The starting design was a 69-residue helical minibinder set against a plasmid stabilization protein from Alphaproteobacteria.

Target sequence: MAARQSKAQKETVSRVMHEFKHGELERGHGGKVKNPKQAIAIALSEAGASNQQSPKKNREKLKETKRKERTGRTAQARKEGGGGSTREELYRQAQKAQIPGRSRMDKAALQKALREHHS

Starting binder sequence: SEKEMDVFLERNIIEVIEPFLKFLKKNGSKKTRKRVKKLRKKVKKFKKAGGGHFEEVIDVLIEAIVLPP

Predicted structure:
Amino acid sequence: MAARQSKAQKETVSRVMHEFKHGELERGHGGKVKNPKQAIAIALSEAGASNQQSPKKNREKLKETKRKERTGRTAQARKEGGGGSTREELYRQAQKAQIPGRSRMDKAALQKALREHHS
Amino acid sequence: SEKEMDVFLERNIIEVIEPFLKFLKKNGSKKTRKRVKKLRKKVKKFKKAGGGHFEEVIDVLIEAIVLPP
């Protein structure tokens, strides 16, 4: 019981640390997180391991975080050029970015174009 | 470099772990203090190595946070 929760929590912490390492982790205001202690605090909050919230709120937060991870709504998933995205999702991103020729691109071409646009 | 960033983060995570372990050592049950002793030994090993234990440091952080007093 506790071991399964701890594994899920570790996975979330590892993801947030990865996002911090790669400049992908943002605060709620949209600014990049530059302080490693802030990144650790965000990771603990997302993993439902905050000492400033009730155990009930912590469990609810972990469930929400895991839902977002499953649906590819994390910063890491978005940066990887749609590691969990369909061609349709990538096309919408290319449309938003106004990438020319996007209607003729397959999934791989869209991923490449979006990587180049973001760099 | 990525290696340098991993070492930097590992060090910062250890700095978060140590106060939790100190609190638990002072305020924890006998069972909890026994586990804290094992976790402190791991942290000492990680500090001596000066890097290379990033995933293990995360494991210890999670255990320290969830361990009851």

All structures and binding effects described here, however plausible, were computed rather than measured.

The binder met the target with its first and third helices. On helix 1, Glu2 and Asp6 formed salt bridges with target Lys21, and Glu15 with target Lys37. Binder Leu9 lay against target Phe20 and Lys21, while Ile13 and Val16 covered target Ile40. On helix 3, Glu55 and Asp59 paired with target Lys10, and Phe54, Ile58, Leu61, Ile62 and Ile65 formed a nonpolar stripe across a target surface that included Val13, Met17, Leu44 and Ala49.

## Trial 1: Val16

Leucine in place of Val16 reduced predicted binding relative to the starting design. Valine, on helix 1, had rested against target Lys37 and Ile40, whereas the variant could not be placed reliably. The longer leucine may have fitted this space poorly.

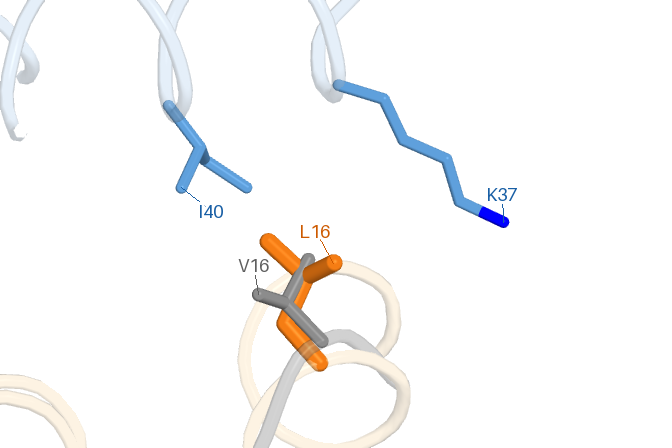
Leucine (orange) in place of Val16 (gray), with target Lys37 and Ile40 (blue). Throughout, dashed lines are the polar contacts of just the one model drawn; the description keeps to bonds found in a majority of the models.

## Trial 2: Ile65

With tryptophan in place of Ile65, the modelled interaction was greatly strengthened. Isoleucine, near the end of helix 3, had contacted only target Ala49, but the larger ring also reached Leu44, plausibly burying more nonpolar surface. Binder Phe20, Leu61 and Val66 gained contacts with target Asn51, Ile40 and Ala49, respectively, although binder Asn12 lost its packing against Lys37. The mutation was carried forward.

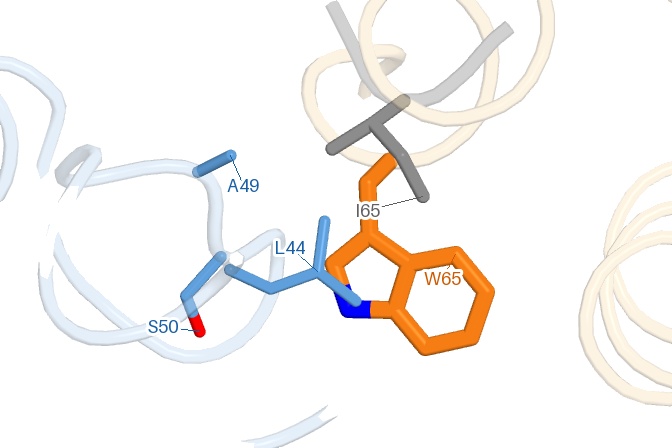
Tryptophan in place of Ile65, with target Leu44, Ala49 and Ser50.

## Trial 3: Leu9

The sequence containing arginine in place of Leu9 was predicted to bind far more loosely than the best design so far. Leucine had nestled among target Met17, Phe20 and Lys21, and no dependable pose emerged with arginine. This largely nonpolar patch probably accommodated a long, charged side chain poorly.

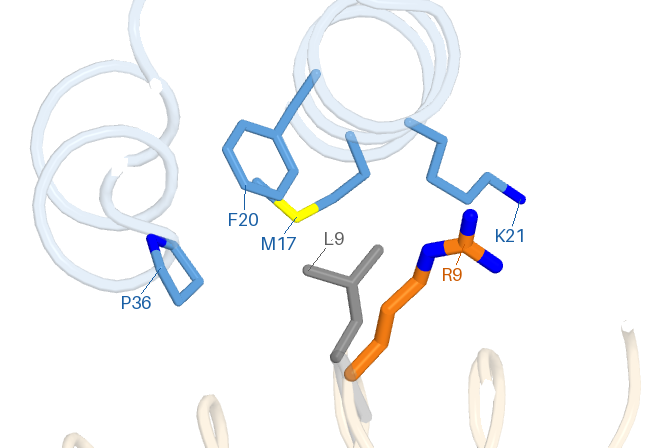
Arginine in place of Leu9, overlaid on the earlier pose, with target Met17, Phe20, Lys21 and Pro36.

## Trial 4: Val66

Isoleucine in place of Val66 produced looser computed binding. Valine had touched target Met1 and Ala49, of which isoleucine kept only Ala49. Binder Trp65 gained a hydrogen bond to the target backbone, but binder Phe20, Ile58 and Leu61 each lost packing, suggesting that the added bulk shifted the fit.

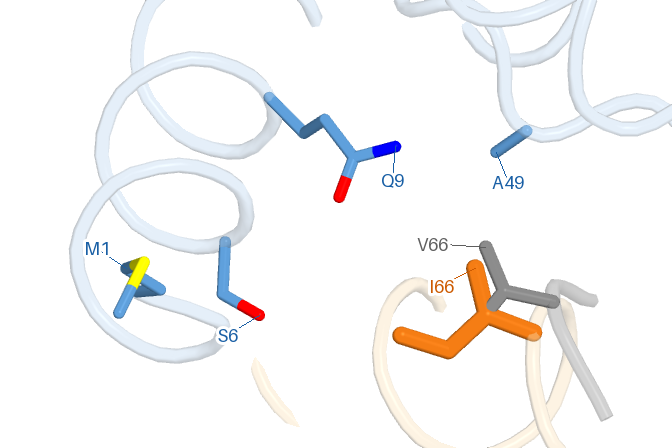
Isoleucine in place of Val66, with target Met1, Ser6, Gln9 and Ala49.

## Trial 5: Ile62

Histidine in place of Ile62 was a change that sharply reduced predicted affinity. Isoleucine had sat against Gln9, Lys10 and Val13 on a target helix, while the variant's placement was uncertain. A flat, polar ring was presumably a poor substitute for a branched hydrocarbon there.

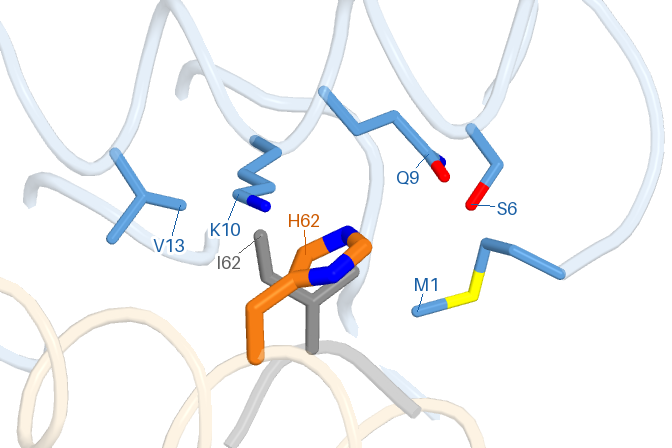
Histidine in place of Ile62, with target Gln9, Lys10 and Val13 among the residues drawn.

## Trial 6: Asp6

The effect of serine in place of Asp6 was a large reduction in predicted binding. The salt bridge to target Lys21 became a hydrogen bond from a neutral side chain, likely a weaker attraction. Despite some gains elsewhere, binder Val16 also lost contact with target Lys37, and binder Glu55 and Ile58 lost interactions with target Lys10.

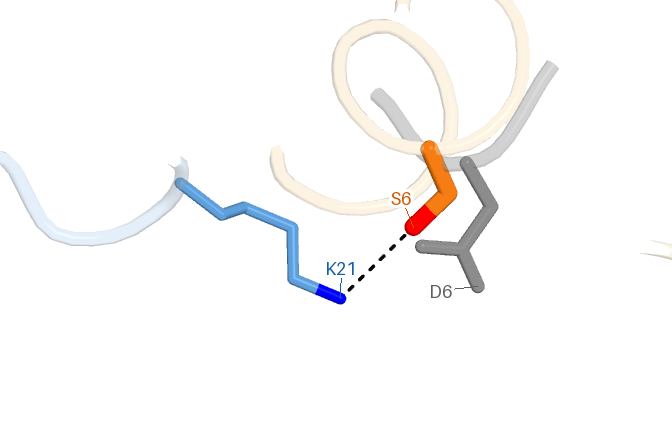
Serine in place of Asp6, with target Lys21.

## Trial 7: Binder Phe20

Once aspartate stood in place of the binder's Phe20, the modelled interaction was severely undermined. The ring, on helix 1, had leaned on Asn51 in a target loop, and aspartate hydrogen-bonded to that residue instead. The bond may not have repaid the lost packing and the cost of partly shielding a carboxylate from water.

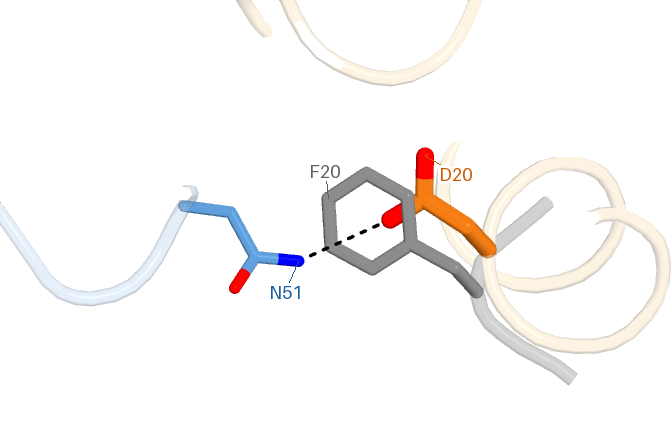
Aspartate in place of binder Phe20, with target Asn51.

## Trial 8: Leu67

The binder carrying phenylalanine in place of Leu67 was predicted to hold the target much more loosely. Leucine, in the loop after helix 3, had only grazed target Asn51, and the variant gave no trustworthy pose. So marginal a contact did not explain so large a loss.

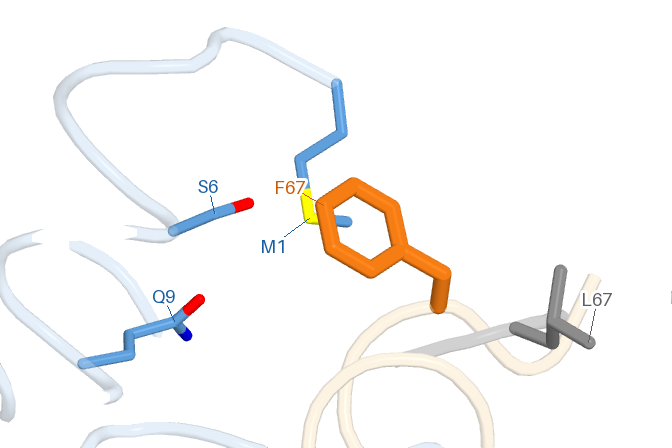
Phenylalanine in place of Leu67, overlaid on the earlier pose, with target Met1, Ser6 and Gln9.

## Trial 9: Asp6

Glutamate in place of Asp6 produced far looser computed binding than the best design so far. Aspartate had paired with target Lys21, but glutamate, with the same charge and one more methylene, left the complex poorly defined. Together with the serine result, this suggested that both charge and reach mattered.

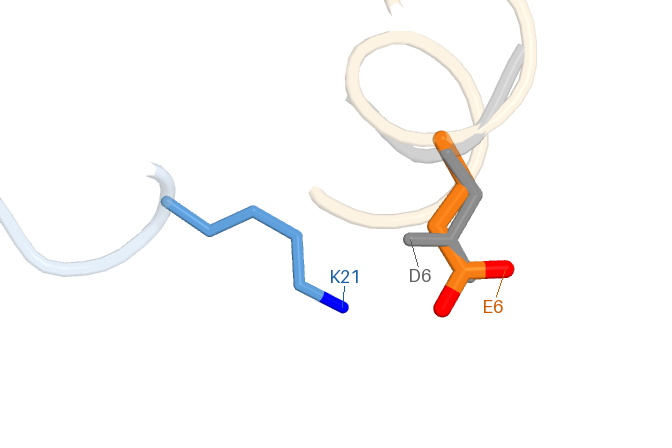
Glutamate in place of Asp6, overlaid on the earlier pose, with target Lys21.

## Trial 10: Binder Phe20

Isoleucine in place of the binder's Phe20 was predicted to be a strongly affinity-reducing change. Unlike the ring, which reached target Asn51, isoleucine made no persistent contact, perhaps because it was too short. Binder Glu55, Ile58 and Leu61 also lost interactions with target Lys10 or Ile40.

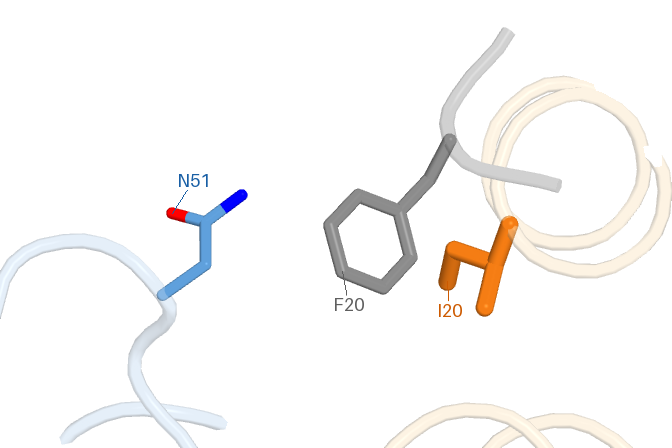
Isoleucine in place of binder Phe20, with target Asn51.

## Trial 11: Glu55

Aspartate in place of Glu55 reduced predicted binding. Glutamate, on helix 3, had formed a salt bridge with target Lys10, whereas the shorter acid merely brushed Ser14. Binder Ile58, Leu61 and Val66 lost packing too, so the cost could not be assigned to the salt bridge alone.

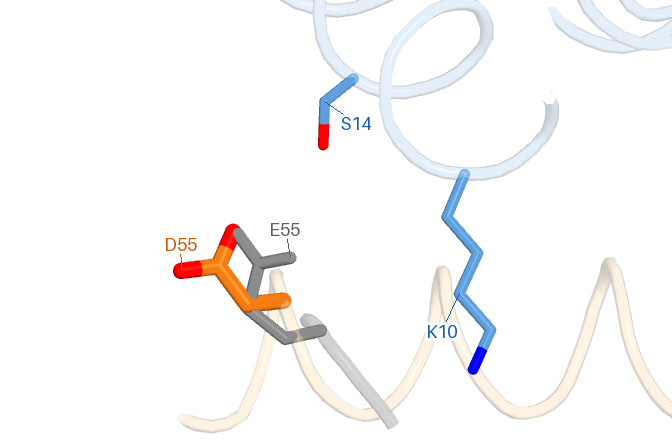
Aspartate in place of Glu55, with target Lys10 and Ser14.

## Trial 12: Binder Phe20

With arginine in place of the binder's Phe20, the modelled interaction was strengthened. Packing against target Asn51 dwindled to a glancing touch, so the contacts did not account for the gain. A preference for long side chains would fit arginine and phenylalanine both outperforming aspartate and isoleucine. Arg20 was carried forward alongside Trp65.

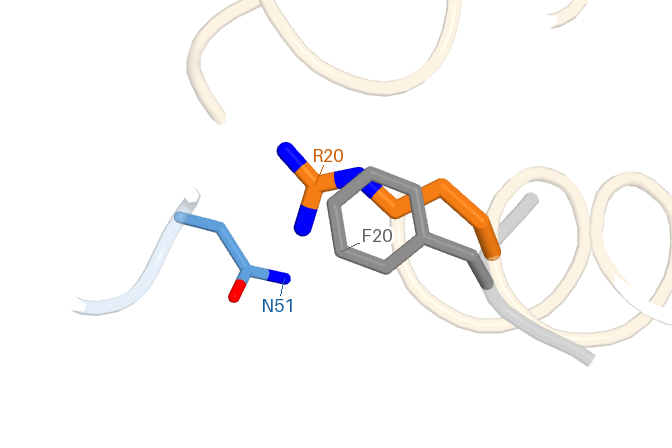
Arginine in place of binder Phe20, with target Asn51.

## Trial 13: Trp65

The sequence containing asparagine in place of Trp65 was predicted to bind far more tightly. In the best design so far, tryptophan had lain against target Leu44, Ala49 and Asn51. Asparagine kept the Leu44 contact and hydrogen-bonded to Asn51, against which binder Arg20 now settled. A compact amide may have suited this boundary between nonpolar and polar surface better than a bulky ring. Asn65 was carried forward with Arg20.

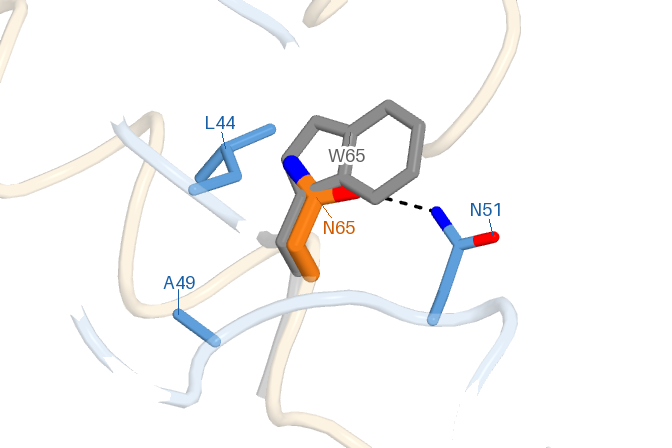
Asparagine in place of Trp65, with target Leu44, Ala49 and Asn51.

## Trial 14: Leu9

Alanine in place of Leu9 produced looser computed binding. Leucine's contacts with target Met17, Phe20 and Lys21 shrank to a faint touch on Met17, and binder Phe54 also lost Met17, although binder Asn65 gained contacts with the target loop. As with arginine, the result pointed to a need for nonpolar bulk.

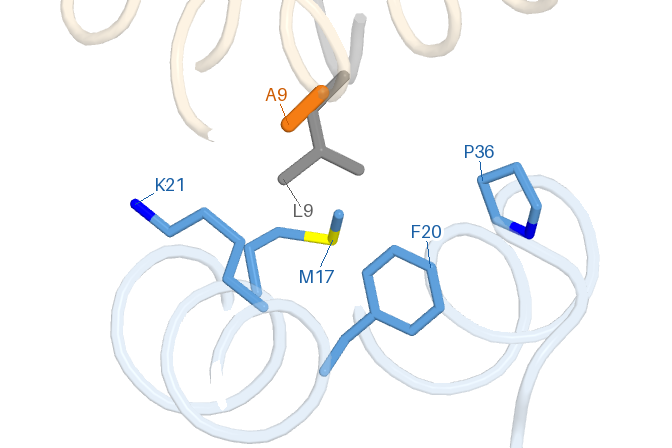
Alanine in place of Leu9, with target Met17, Phe20, Lys21 and Pro36.

## Trial 15: Glu15

Aspartate in place of Glu15 was predicted to be affinity-neutral and was not retained. Both acids lay against target Lys37 and formed a salt bridge with it, the flexible lysine presumably absorbing the difference in length.

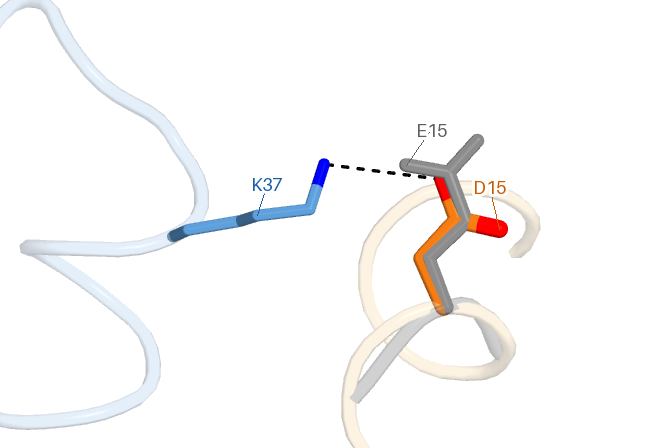
Aspartate in place of Glu15, with target Lys37.

## Trial 16: Ile13

Valine in place of Ile13 did essentially nothing to predicted binding. Either branched side chain reached target Ile40 from helix 1, so isoleucine's extra carbon appeared dispensable. The binder kept Ile13.

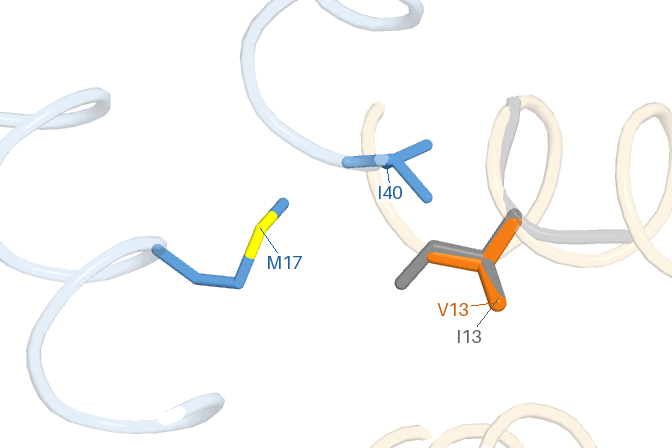
Valine in place of Ile13, with target Met17 and Ile40.

## Trial 17: Glu55

With glycine in place of Glu55, the modelled interaction was preserved at about the level of the best design so far. The salt bridge and packing with target Lys10 disappeared, as did contacts of binder Leu9 with target Met17 and binder Ile58 with Lys10. A backbone hydrogen bond to Lys10 survived and, with binder Asp59 nearby, may have sufficed. Glycine was not carried forward.

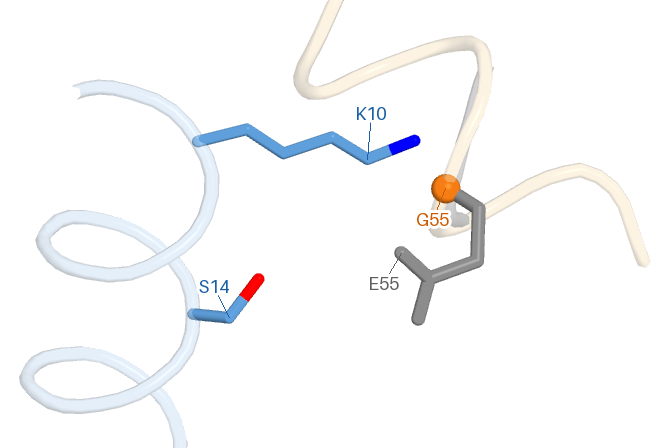
Glycine in place of Glu55, with target Lys10 and Ser14.

## Trial 18: Glu55

The sequence containing aspartate in place of Glu55, now alongside Arg20 and Asn65, was predicted to bind about as tightly as the best design so far and was not retained. Aspartate kept the salt bridge to target Lys10 but not the packing or backbone hydrogen bond. The same mutation had lost that bridge and fared worse in trial 11, so its effect appeared to depend on the surrounding sequence.

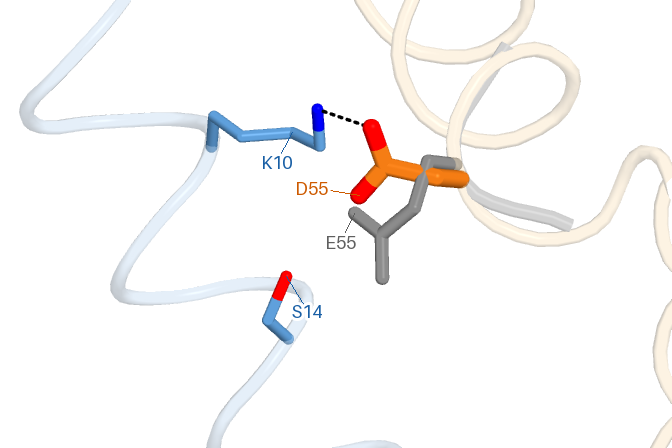
Aspartate in place of Glu55, with target Lys10 and Ser14.

## The resulting design

The best design overall came from trial 13, with arginine in place of Phe20 and asparagine in place of the original Ile65. Its interface was modelled with confidence, and its predicted binding was far better than that of the starting design.

Final binder sequence: SEKEMDVFLERNIIEVIEPRLKFLKKNGSKKTRKRVKKLRKKVKKFKKAGGGHFEEVIDVLIEANVLPP

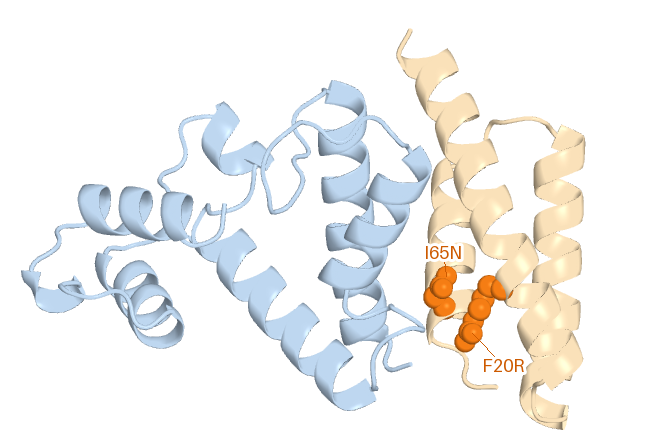
The whole final complex, with the target in pale blue, the binder in pale orange and side chains differing from the start as orange spheres.

The predictions favored a closely fitted nonpolar core: binder Leu9 against target Met17, Phe20 and Lys21, binder Val16 against Lys37 and Ile40, and binder Ile62 against Gln9, Lys10 and Val13. Around it, they favored aspartate at binder position 6, facing target Lys21. Near target Asn51, the preferred combination was a long side chain, best arginine, at position 20 and a hydrogen-bonding asparagine at 65.

There was latitude at binder position 13 for isoleucine or valine, at 15 for either acid and, once Arg20 and Asn65 were present, at 55 for aspartate or even glycine. The predictions argued against arginine or alanine at 9, histidine at 62, a neutral or longer replacement at 6, shorter side chains at 20, and added bulk at 16, 66 or 67.